# An antibody Fv against an archaeal DUF2286 protein

The target was a DUF2286 domain-containing protein from Archaea, possibly a single domain of it. Its site combined hydrophobic helical residues with neighbouring loops rich in charged side chains.

Target sequence: MAKSTVHFVLAGKSDYRDLAPIFGEMLKSALIIADQMLEEEEFTMIEQLNLDDLEQNRKPEGYIRKARIRMVFPMDRKEFYFQSYNNKIVDLNKIRESTAAILDGAKINYSVSEDDDISFDINPKKK

Starting Fv: VH: EVQLVESGGGLVQPGGSLRLSCAASGFLLKYRYIHWVRQAPGKGLEWVSAIQLIIDLTYYADSVKGRFTISRDNSKNTLYLQMNSLRAEDTAVYYCARLASSYDSDGSFFDVWGQGTLVTVSS VL: DIQMTQSPSSLSASVGDRVTITCQASQDIDDDLNWYQQKPGKAPKLLIYDATKLHTGVPSRFSGSGSGTDFTFTISSLQPEDIATYYCQQFDISGNTFGQGTKVEIK

Predicted structure:
Amino acid sequence: MAKSTVHFVLAGKSDYRDLAPIFGEMLKSALIIADQMLEEEEFTMIEQLNLDDLEQNRKPEGYIRKARIRMVFPMDRKEFYFQSYNNKIVDLNKIRESTAAILDGAKINYSVSEDDDISFDINPKKK
Amino acid sequence: EVQLVESGGGLVQPGGSLRLSCAASGFLLKYRYIHWVRQAPGKGLEWVSAIQLIIDLTYYADSVKGRFTISRDNSKNTLYLQMNSLRAEDTAVYYCARLASSYDSDGSFFDVWGQGTLVTVSS
Amino acid sequence: DIQMTQSPSSLSASVGDRVTITCQASQDIDDDLNWYQQKPGKAPKLLIYDATKLHTGVPSRFSGSGSGTDFTFTISSLQPEDIATYYCQQFDISGNTFGQGTKVEIK
Repeated sequence: MAKSTVHFVLAGKSDYRDLAPIFGEMLKSALIIADQMLEEEEFTMIEQLNLDDLEQNRKPEGYIRKARIRMVFPMDRKEFYFQSYNNKIVDLNKIRESTAAILDGAKINYSVSEDDDISFDINPKKK
Repeated sequence: EVQLVESGGGLVQPGGSLRLSCAASGFLLKYRYIHWVRQAPGKGLEWVSAIQLIIDLTYYADSVKGRFTISRDNSKNTLYLQMNSLRAEDTAVYYCARLASSYDSDGSFFDVWGQGTLVTVSS
Repeated sequence: DIQMTQSPSSLSASVGDRVTITCQASQDIDDDLNWYQQKPGKAPKLLIYDATKLHTGVPSRFSGSGSGTDFTFTISSLQPEDIATYYCQQFDISGNTFGQGTKVEIK
């Protein structure tokens, strides 16, 4: 069964501000794994837009443009997830491992949820 | 302008070791997936391994796993294939090849290949 | 572990002939199949990707079709410069498999 998403749900008192120092590293790692790393100027612009929201504890846009991988911050939840659109190149297990290592290094409490249930795709609030 | 150049091939005895190099010009290896593909004389292509250089993510074909190791020298924009415990069936021309990026194509294929370097494993 | 079986292993045809090469995967690979051309002493060159899509700069006499397990590569009118060996490739980042190759010659 090919997974298409991996979710990181913040736990305890953690919030978006805790992600601000590591957002760029998490996004860059995922983009490199997906073989779609952006030009430096474009990446810096996207990073800064997200940091502006994260530092104010607001839901950032993430990275949802045309891509092999997206980084999505859903409404109404303290979580983010990566969604693959090309499982032949995008190794979601490696993205999970890399992202978990970055979160662990920042001492952020979280849980990981992976979509093992292929019948789920009609309920957007469970993403 | 964009090139990959393999080197380090030669004659080696069974059980021996050899290190191949893949040097890039016109682009930085560290931002790309680079693959090794080999071709025994008069035979077809066989995938050997892949690496993403920044994060050291590696994949190996079962036929070489445990014997071949990819490594790098970022300062020289160069990738290495260390081949140990060589066997006669490892005799081949070894190519390095670059995976096309999403900026260049929506497909998954090798867009740049080197000229190849010959490894002969024989007594 | 995916096996790619390519047929025929060699063929001879006249200039202007239609040439057909087939490739069969041991399991469903959707459309994740590429076709490469390799001339003697040279590295392979991509012709077709995702089973049917023509790579930039490749002449329109080359085409690909199929999905799932059965794939076909066609040269609609063989030219002298098409003398080469042709390979199909199933691609996955964790491992990929080439067919055995089809050597194409002019009679």

All structures and binding outcomes here were predicted by computer, and none was measured. Numbering runs sequentially along each chain.

At the start, heavy-chain Tyr33 and CDR-H2 covered target Ile32 and Ile33, while CDR-H3 reached target Arg68 and Ile89. Light-chain Asp32 and Ile93 held target Lys88. Each step was made on the working design, the best so far, and compared with it.

## The helix patch and its flanking loops

Step 1 put valine in place of heavy-chain Ile55 and leucine in place of light-chain Asp32. Honestly, the prediction looked like an improvement. The valine kept the packing on target Ile32 and Ile33. The leucine gave up a salt bridge to target Lys88 but lay against both Lys88 and Ile89, suggesting that nonpolar cover suited this spot. Both edits were kept.

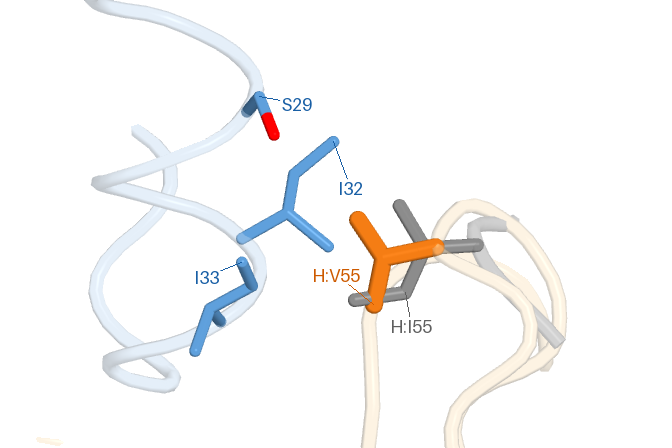
Valine in place of heavy-chain Ile55 near target Ser29, Ile32 and Ile33, with the old side chain gray, the new orange and the target blue. Throughout, dashed lines are the polar contacts of just the one model drawn; the discussion ignores those that don't recur across predictions.

Step 2 put glutamate in place of heavy-chain Val55 and tryptophan in place of heavy-chain Ser102. Here's what that did: it sharply lowered predicted affinity. No reliable complex emerged, and the pair was dropped. A charge beside the target isoleucines could have been costly, as could bulk where the serine fitted against target Gln36 and Arg68.

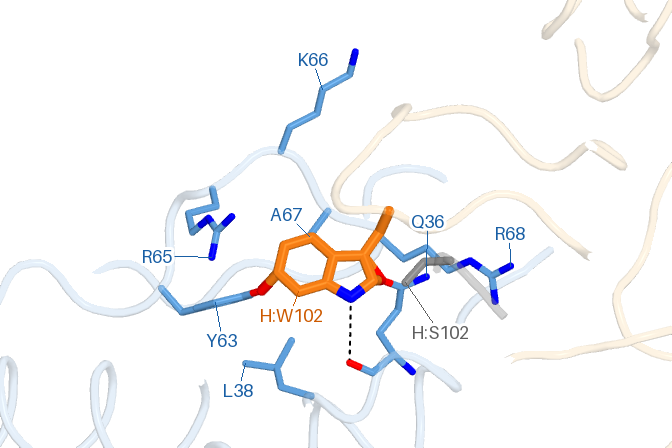
Tryptophan in place of heavy-chain Ser102, with target Gln36, Lys66 and Arg68.

Step 3, asparagine in place of heavy-chain Ser108 and arginine in place of light-chain Asp92, was predicted to impair binding severely and was discarded. The binder could not be placed with confidence. The aspartate had rested against target Lys88, so charge repulsion was a plausible contributor.

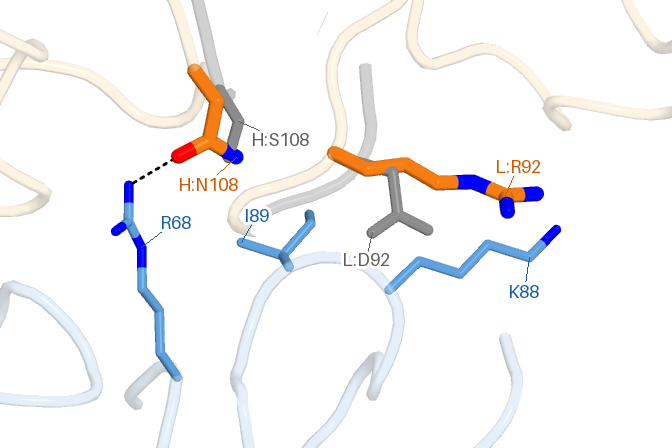
Asparagine in place of heavy-chain Ser108 and arginine in place of light-chain Asp92, with target Arg68, Lys88 and Ile89.

Introduced in step 4, serine in place of heavy-chain Tyr33 and threonine in place of heavy-chain Ser101 badly compromised computed affinity. The binding mode became uncertain, and neither edit stayed. Both original residues had touched target Asp35, and the tyrosine had hydrogen-bonded to the target Ile33 backbone, probably beyond a serine's reach.

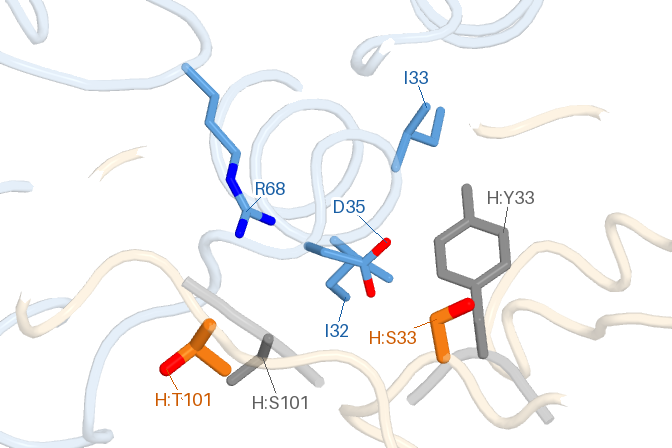
Serine in place of heavy-chain Tyr33 and threonine in place of heavy-chain Ser101, with target Ile33, Asp35 and Arg68.

## CDR-H3 and the light-chain rim

Step 5 put threonine in place of heavy-chain Ser105 and glycine in place of heavy-chain Asp106. This looked like a gain in modelled binding, and both were carried forward. Neither position made much contact before or after, but heavy-chain Ser102 gained hydrogen bonds to target Asp35 and Arg68. The benefit may have come through loop shape.

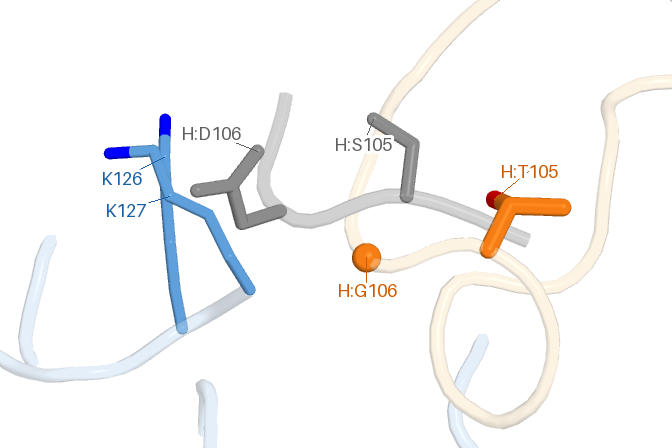
Threonine in place of heavy-chain Ser105 and glycine in place of heavy-chain Asp106, with target Lys126 and Lys127.

Step 6 put glutamate in place of light-chain Lys53 and methionine in place of light-chain Ile93. That lowered predicted affinity, so the working design stood. Neither lysine nor glutamate steadily engaged the target. Methionine kept the backbone hydrogen bond to target Lys88 but lost packing on Lys88 and Asp91, so the branched isoleucine may have fitted better.

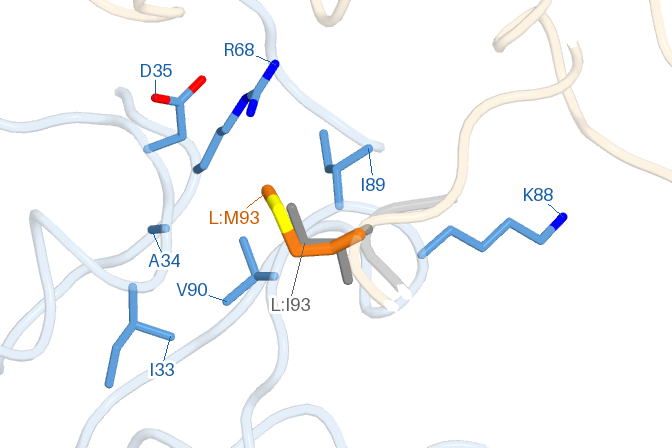
Methionine in place of light-chain Ile93, with target Lys88, Ile89 and Val90.

Step 7, arginine in place of heavy-chain Ser102 and glycine in place of light-chain Asp30, was predicted to weaken binding greatly and was rejected. There was no trustworthy structure to inspect. The edits removed a salt-bridge partner of target Lys88 and may have crowded the serine's niche between target Asp35 and Arg68.

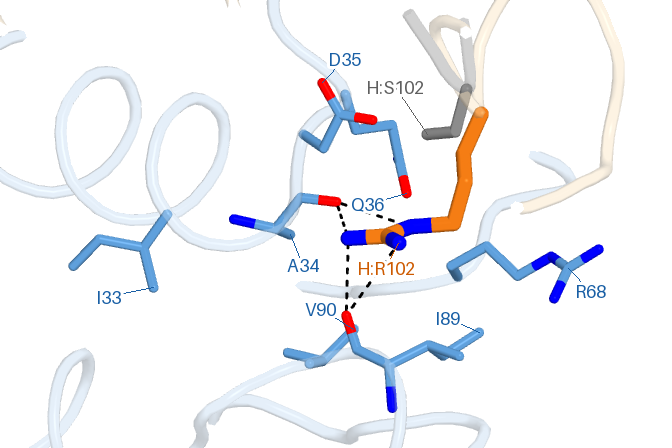
Arginine in place of heavy-chain Ser102, with target Asp35, Gln36 and Arg68.

Introduced in step 8, tyrosine in place of both heavy-chain Gly106 and light-chain Ile93 reduced computed affinity, and neither was kept. Both rings found extra packing, the first including target Tyr85 and the second target Val90. However, heavy-chain Ser102 lost its backbone pairing with target Asp35, suggesting that the added bulk disturbed the existing fit.

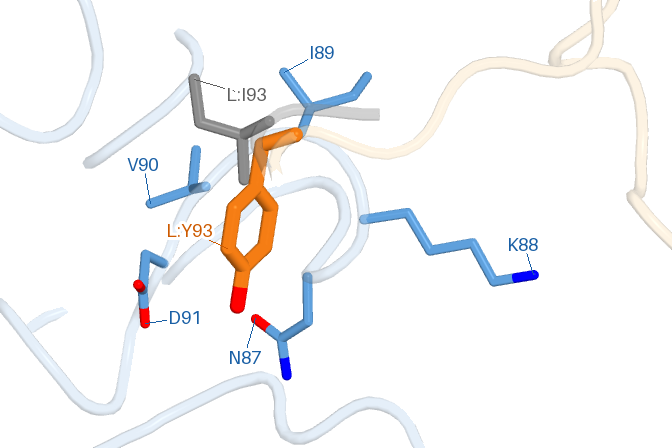
Tyrosine in place of light-chain Ile93, with target Lys88, Ile89, Val90 and Asp91.

Step 9 put leucine in place of both light-chain Asp28 and Asp30. Honestly, the prediction looked like a setback, and both were dropped. A backbone hydrogen bond and a salt bridge to target Lys88 disappeared, and light-chain Leu30 lay against target Met1 instead. Light-chain Asp92 formed a new bridge to the lysine, apparently without making up the loss.

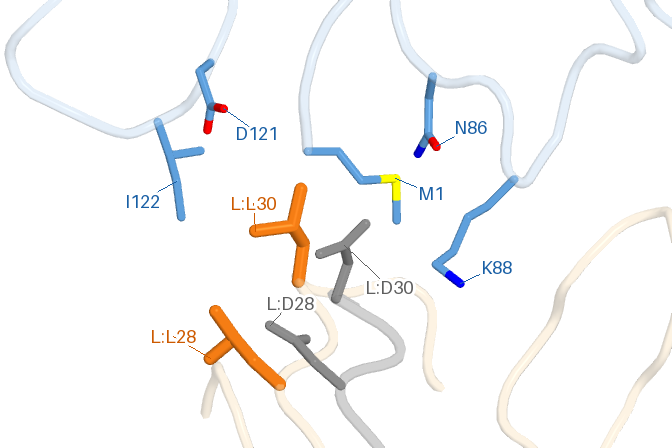
Leucine in place of light-chain Asp28 and Asp30, with target Met1, Asn86 and Lys88.

Step 10 put tyrosine in place of heavy-chain Gly106 and serine in place of light-chain Asp28. Here's what the pair did: it lowered modelled affinity, and was set aside. The serine preserved the backbone bond to target Lys88, and the tyrosine bonded to the target Lys66 backbone. Heavy-chain Ser102 again lost its pairing with target Asp35, casting suspicion on the tyrosine shared with step 8.

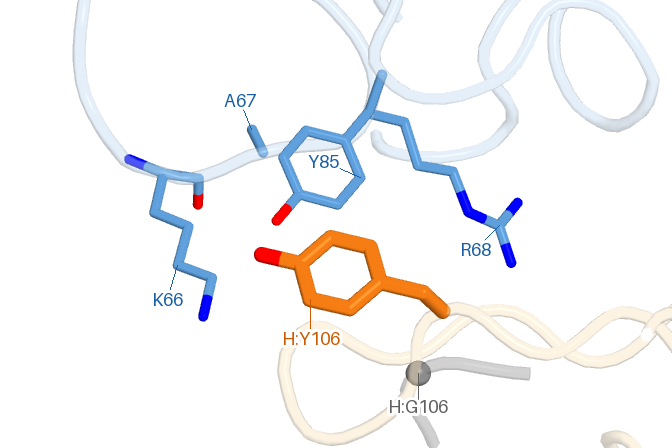
Tyrosine in place of heavy-chain Gly106, with target Lys66, Arg68 and Tyr85 and the old binder overlaid on the new pose.

Step 11, glycine in place of both heavy-chain Ser102 and light-chain Asp92, was predicted to improve binding and gave the new working design. The heavy-chain glycine let go of target Arg68 but bonded through its backbone to Asp35 and Gln36, and heavy-chain Tyr103 also paired with target Asp35. Added flexibility may have let the loop settle. The light-chain glycine only grazed target Lys88.

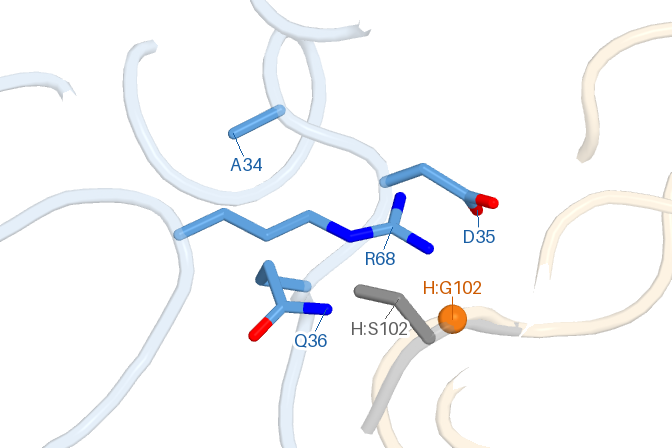
Glycine in place of heavy-chain Ser102, with target Asp35, Gln36 and Arg68.

Introduced in step 12, lysine in place of heavy-chain Gly106 and leucine in place of light-chain Phe91 left expected affinity far weaker, and both were discarded. The lysine's backbone bonded to target Arg68, but the leucine lost the ring's packing on target Ile89. Hydrogen bonds from heavy-chain Tyr59 to target Asp91 and from heavy-chain Gly102 to target Asp35 also went, suggesting a wider shift.

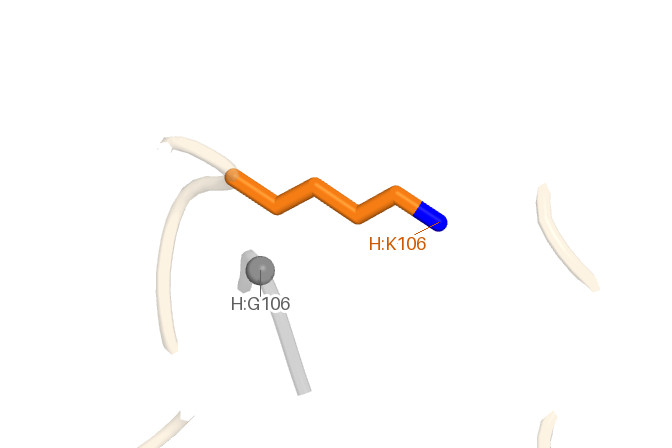
Lysine in place of heavy-chain Gly106, with the old binder overlaid on the new pose.

## The heavy-chain loops around target Asp35

Step 13 put proline in place of heavy-chain Tyr103 and aspartate in place of light-chain Gly92. The mutant looked like an improvement in predicted binding and became the working design. The aspartate restored packing on target Lys88. Proline kept none of the tyrosine's contacts, and heavy-chain Gly102 released target Asp35. That aspartate instead gained a salt bridge from heavy-chain Arg32 and hydrogen bonds from heavy-chain Ser101, perhaps because a stiffer loop presented better partners for its charge.

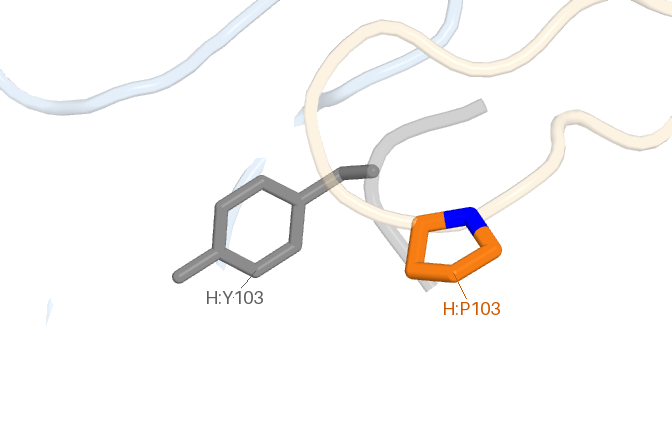
Proline in place of heavy-chain Tyr103, with the old binder overlaid on the new pose.

Step 14 put phenylalanine in place of heavy-chain Leu57 and serine in place of heavy-chain Thr105. That cut computed affinity steeply, and neither stayed. The ring added contact with target Ile33, while the serine traded packing on target Ala67 and Tyr85 for bonds to Gln36 and Arg68. Heavy-chain Ser101 lost its bonds to target Asp35 and Arg68, possibly the greater cost.

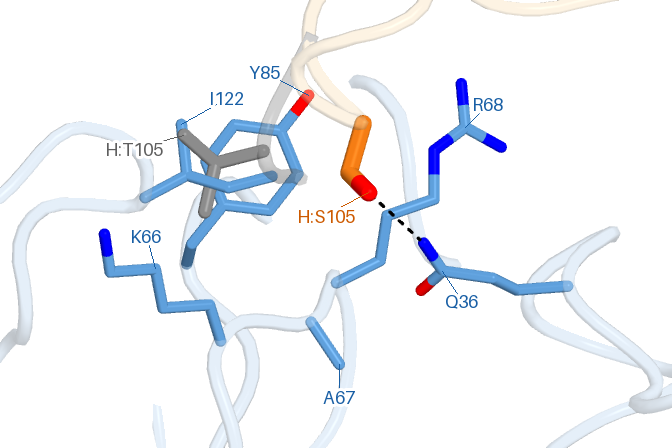
Serine in place of heavy-chain Thr105, with target Gln36, Ala67, Arg68 and Tyr85.

Step 15, asparagine in place of heavy-chain Tyr33 and proline in place of heavy-chain Gly102, was predicted to impair binding severely and was dropped. Asparagine bonded to target Asp35 but no longer reached Ile33. Proline, like glycine, only brushed the target, though it may have strained the loop, since heavy-chain Thr105 left target Ala67.

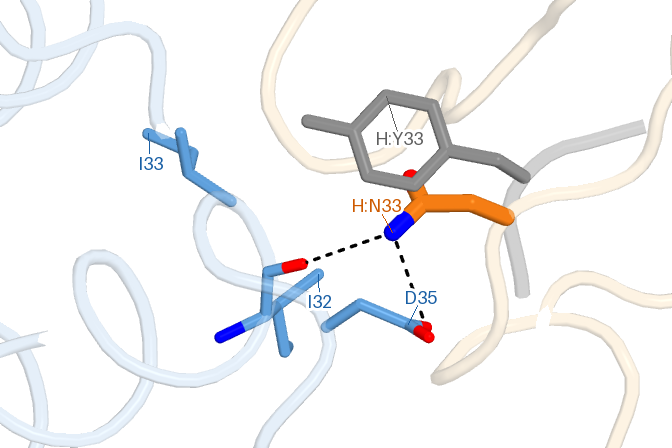
Asparagine in place of heavy-chain Tyr33, with target Ile32, Ile33 and Asp35.

Introduced in step 16, phenylalanine in place of heavy-chain Leu57 and tyrosine in place of heavy-chain Thr105 compromised modelled affinity and were not kept. The phenylalanine again reached target Ile33, and the tyrosine lay across target Gln36, Ala67 and Arg68. Heavy-chain Ser101 again lost its bonds to target Asp35. The setback was milder than in step 14, perhaps because tyrosine supplied packing that serine could not.

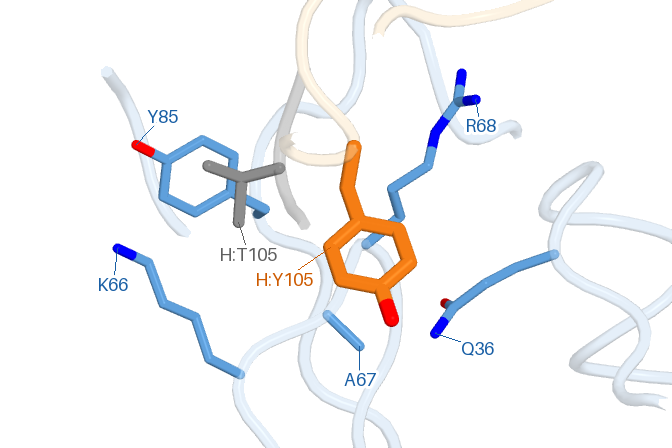
Tyrosine in place of heavy-chain Thr105, with target Gln36, Ala67, Arg68 and Tyr85.

## The whole interface

The best design came from step 13 and was predicted to bind far better than the start. It carried heavy-chain Val55, Gly102, Pro103, Thr105 and Gly106, plus light-chain Leu32.

Final Fv: VH: EVQLVESGGGLVQPGGSLRLSCAASGFLLKYRYIHWVRQAPGKGLEWVSAIQLIVDLTYYADSVKGRFTISRDNSKNTLYLQMNSLRAEDTAVYYCARLASGPDTGGSFFDVWGQGTLVTVSS VL: DIQMTQSPSSLSASVGDRVTITCQASQDIDDLLNWYQQKPGKAPKLLIYDATKLHTGVPSRFSGSGSGTDFTFTISSLQPEDIATYYCQQFDISGNTFGQGTKVEIK

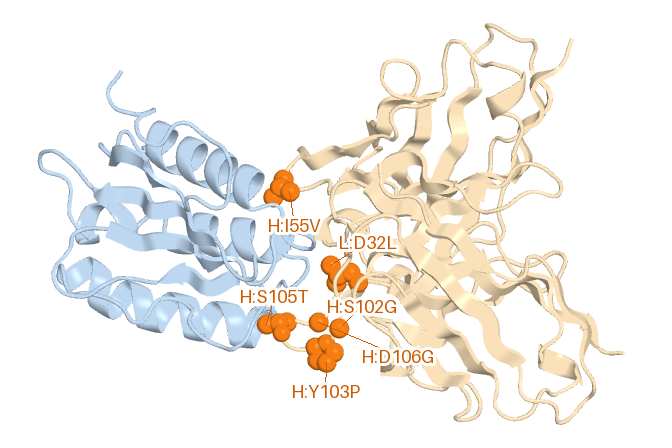
The final complex, with the target pale blue, the binder pale orange and side chains changed from the start as orange spheres.

Because edits came in pairs, preferences at single positions remained inferences. Over target Ile32 and Ile33, the predictions favoured heavy-chain Tyr33 and aliphatic residues at heavy-chain 54 and 55, with heavy-chain Leu57 against target Lys94. Around target Lys88 and Ile89, they favoured an acid at light-chain 30 beside nonpolar light-chain Leu32, Phe91 and Ile93. Target Asp35 and Arg68 took polar partners, with heavy-chain Arg32 on the former and heavy-chain Ser101 on both. The preferred CDR-H3 had glycines at 102 and 106, proline at 103 and threonine at 105.

The predictions went against designs with bulk at heavy-chain 102 or 106, a small residue at heavy-chain 33, an acid at heavy-chain 55, phenylalanine at heavy-chain 57 or a positive charge at light-chain 92. Extra packing did not pay when hydrogen bonds to target Asp35 were lost along with it.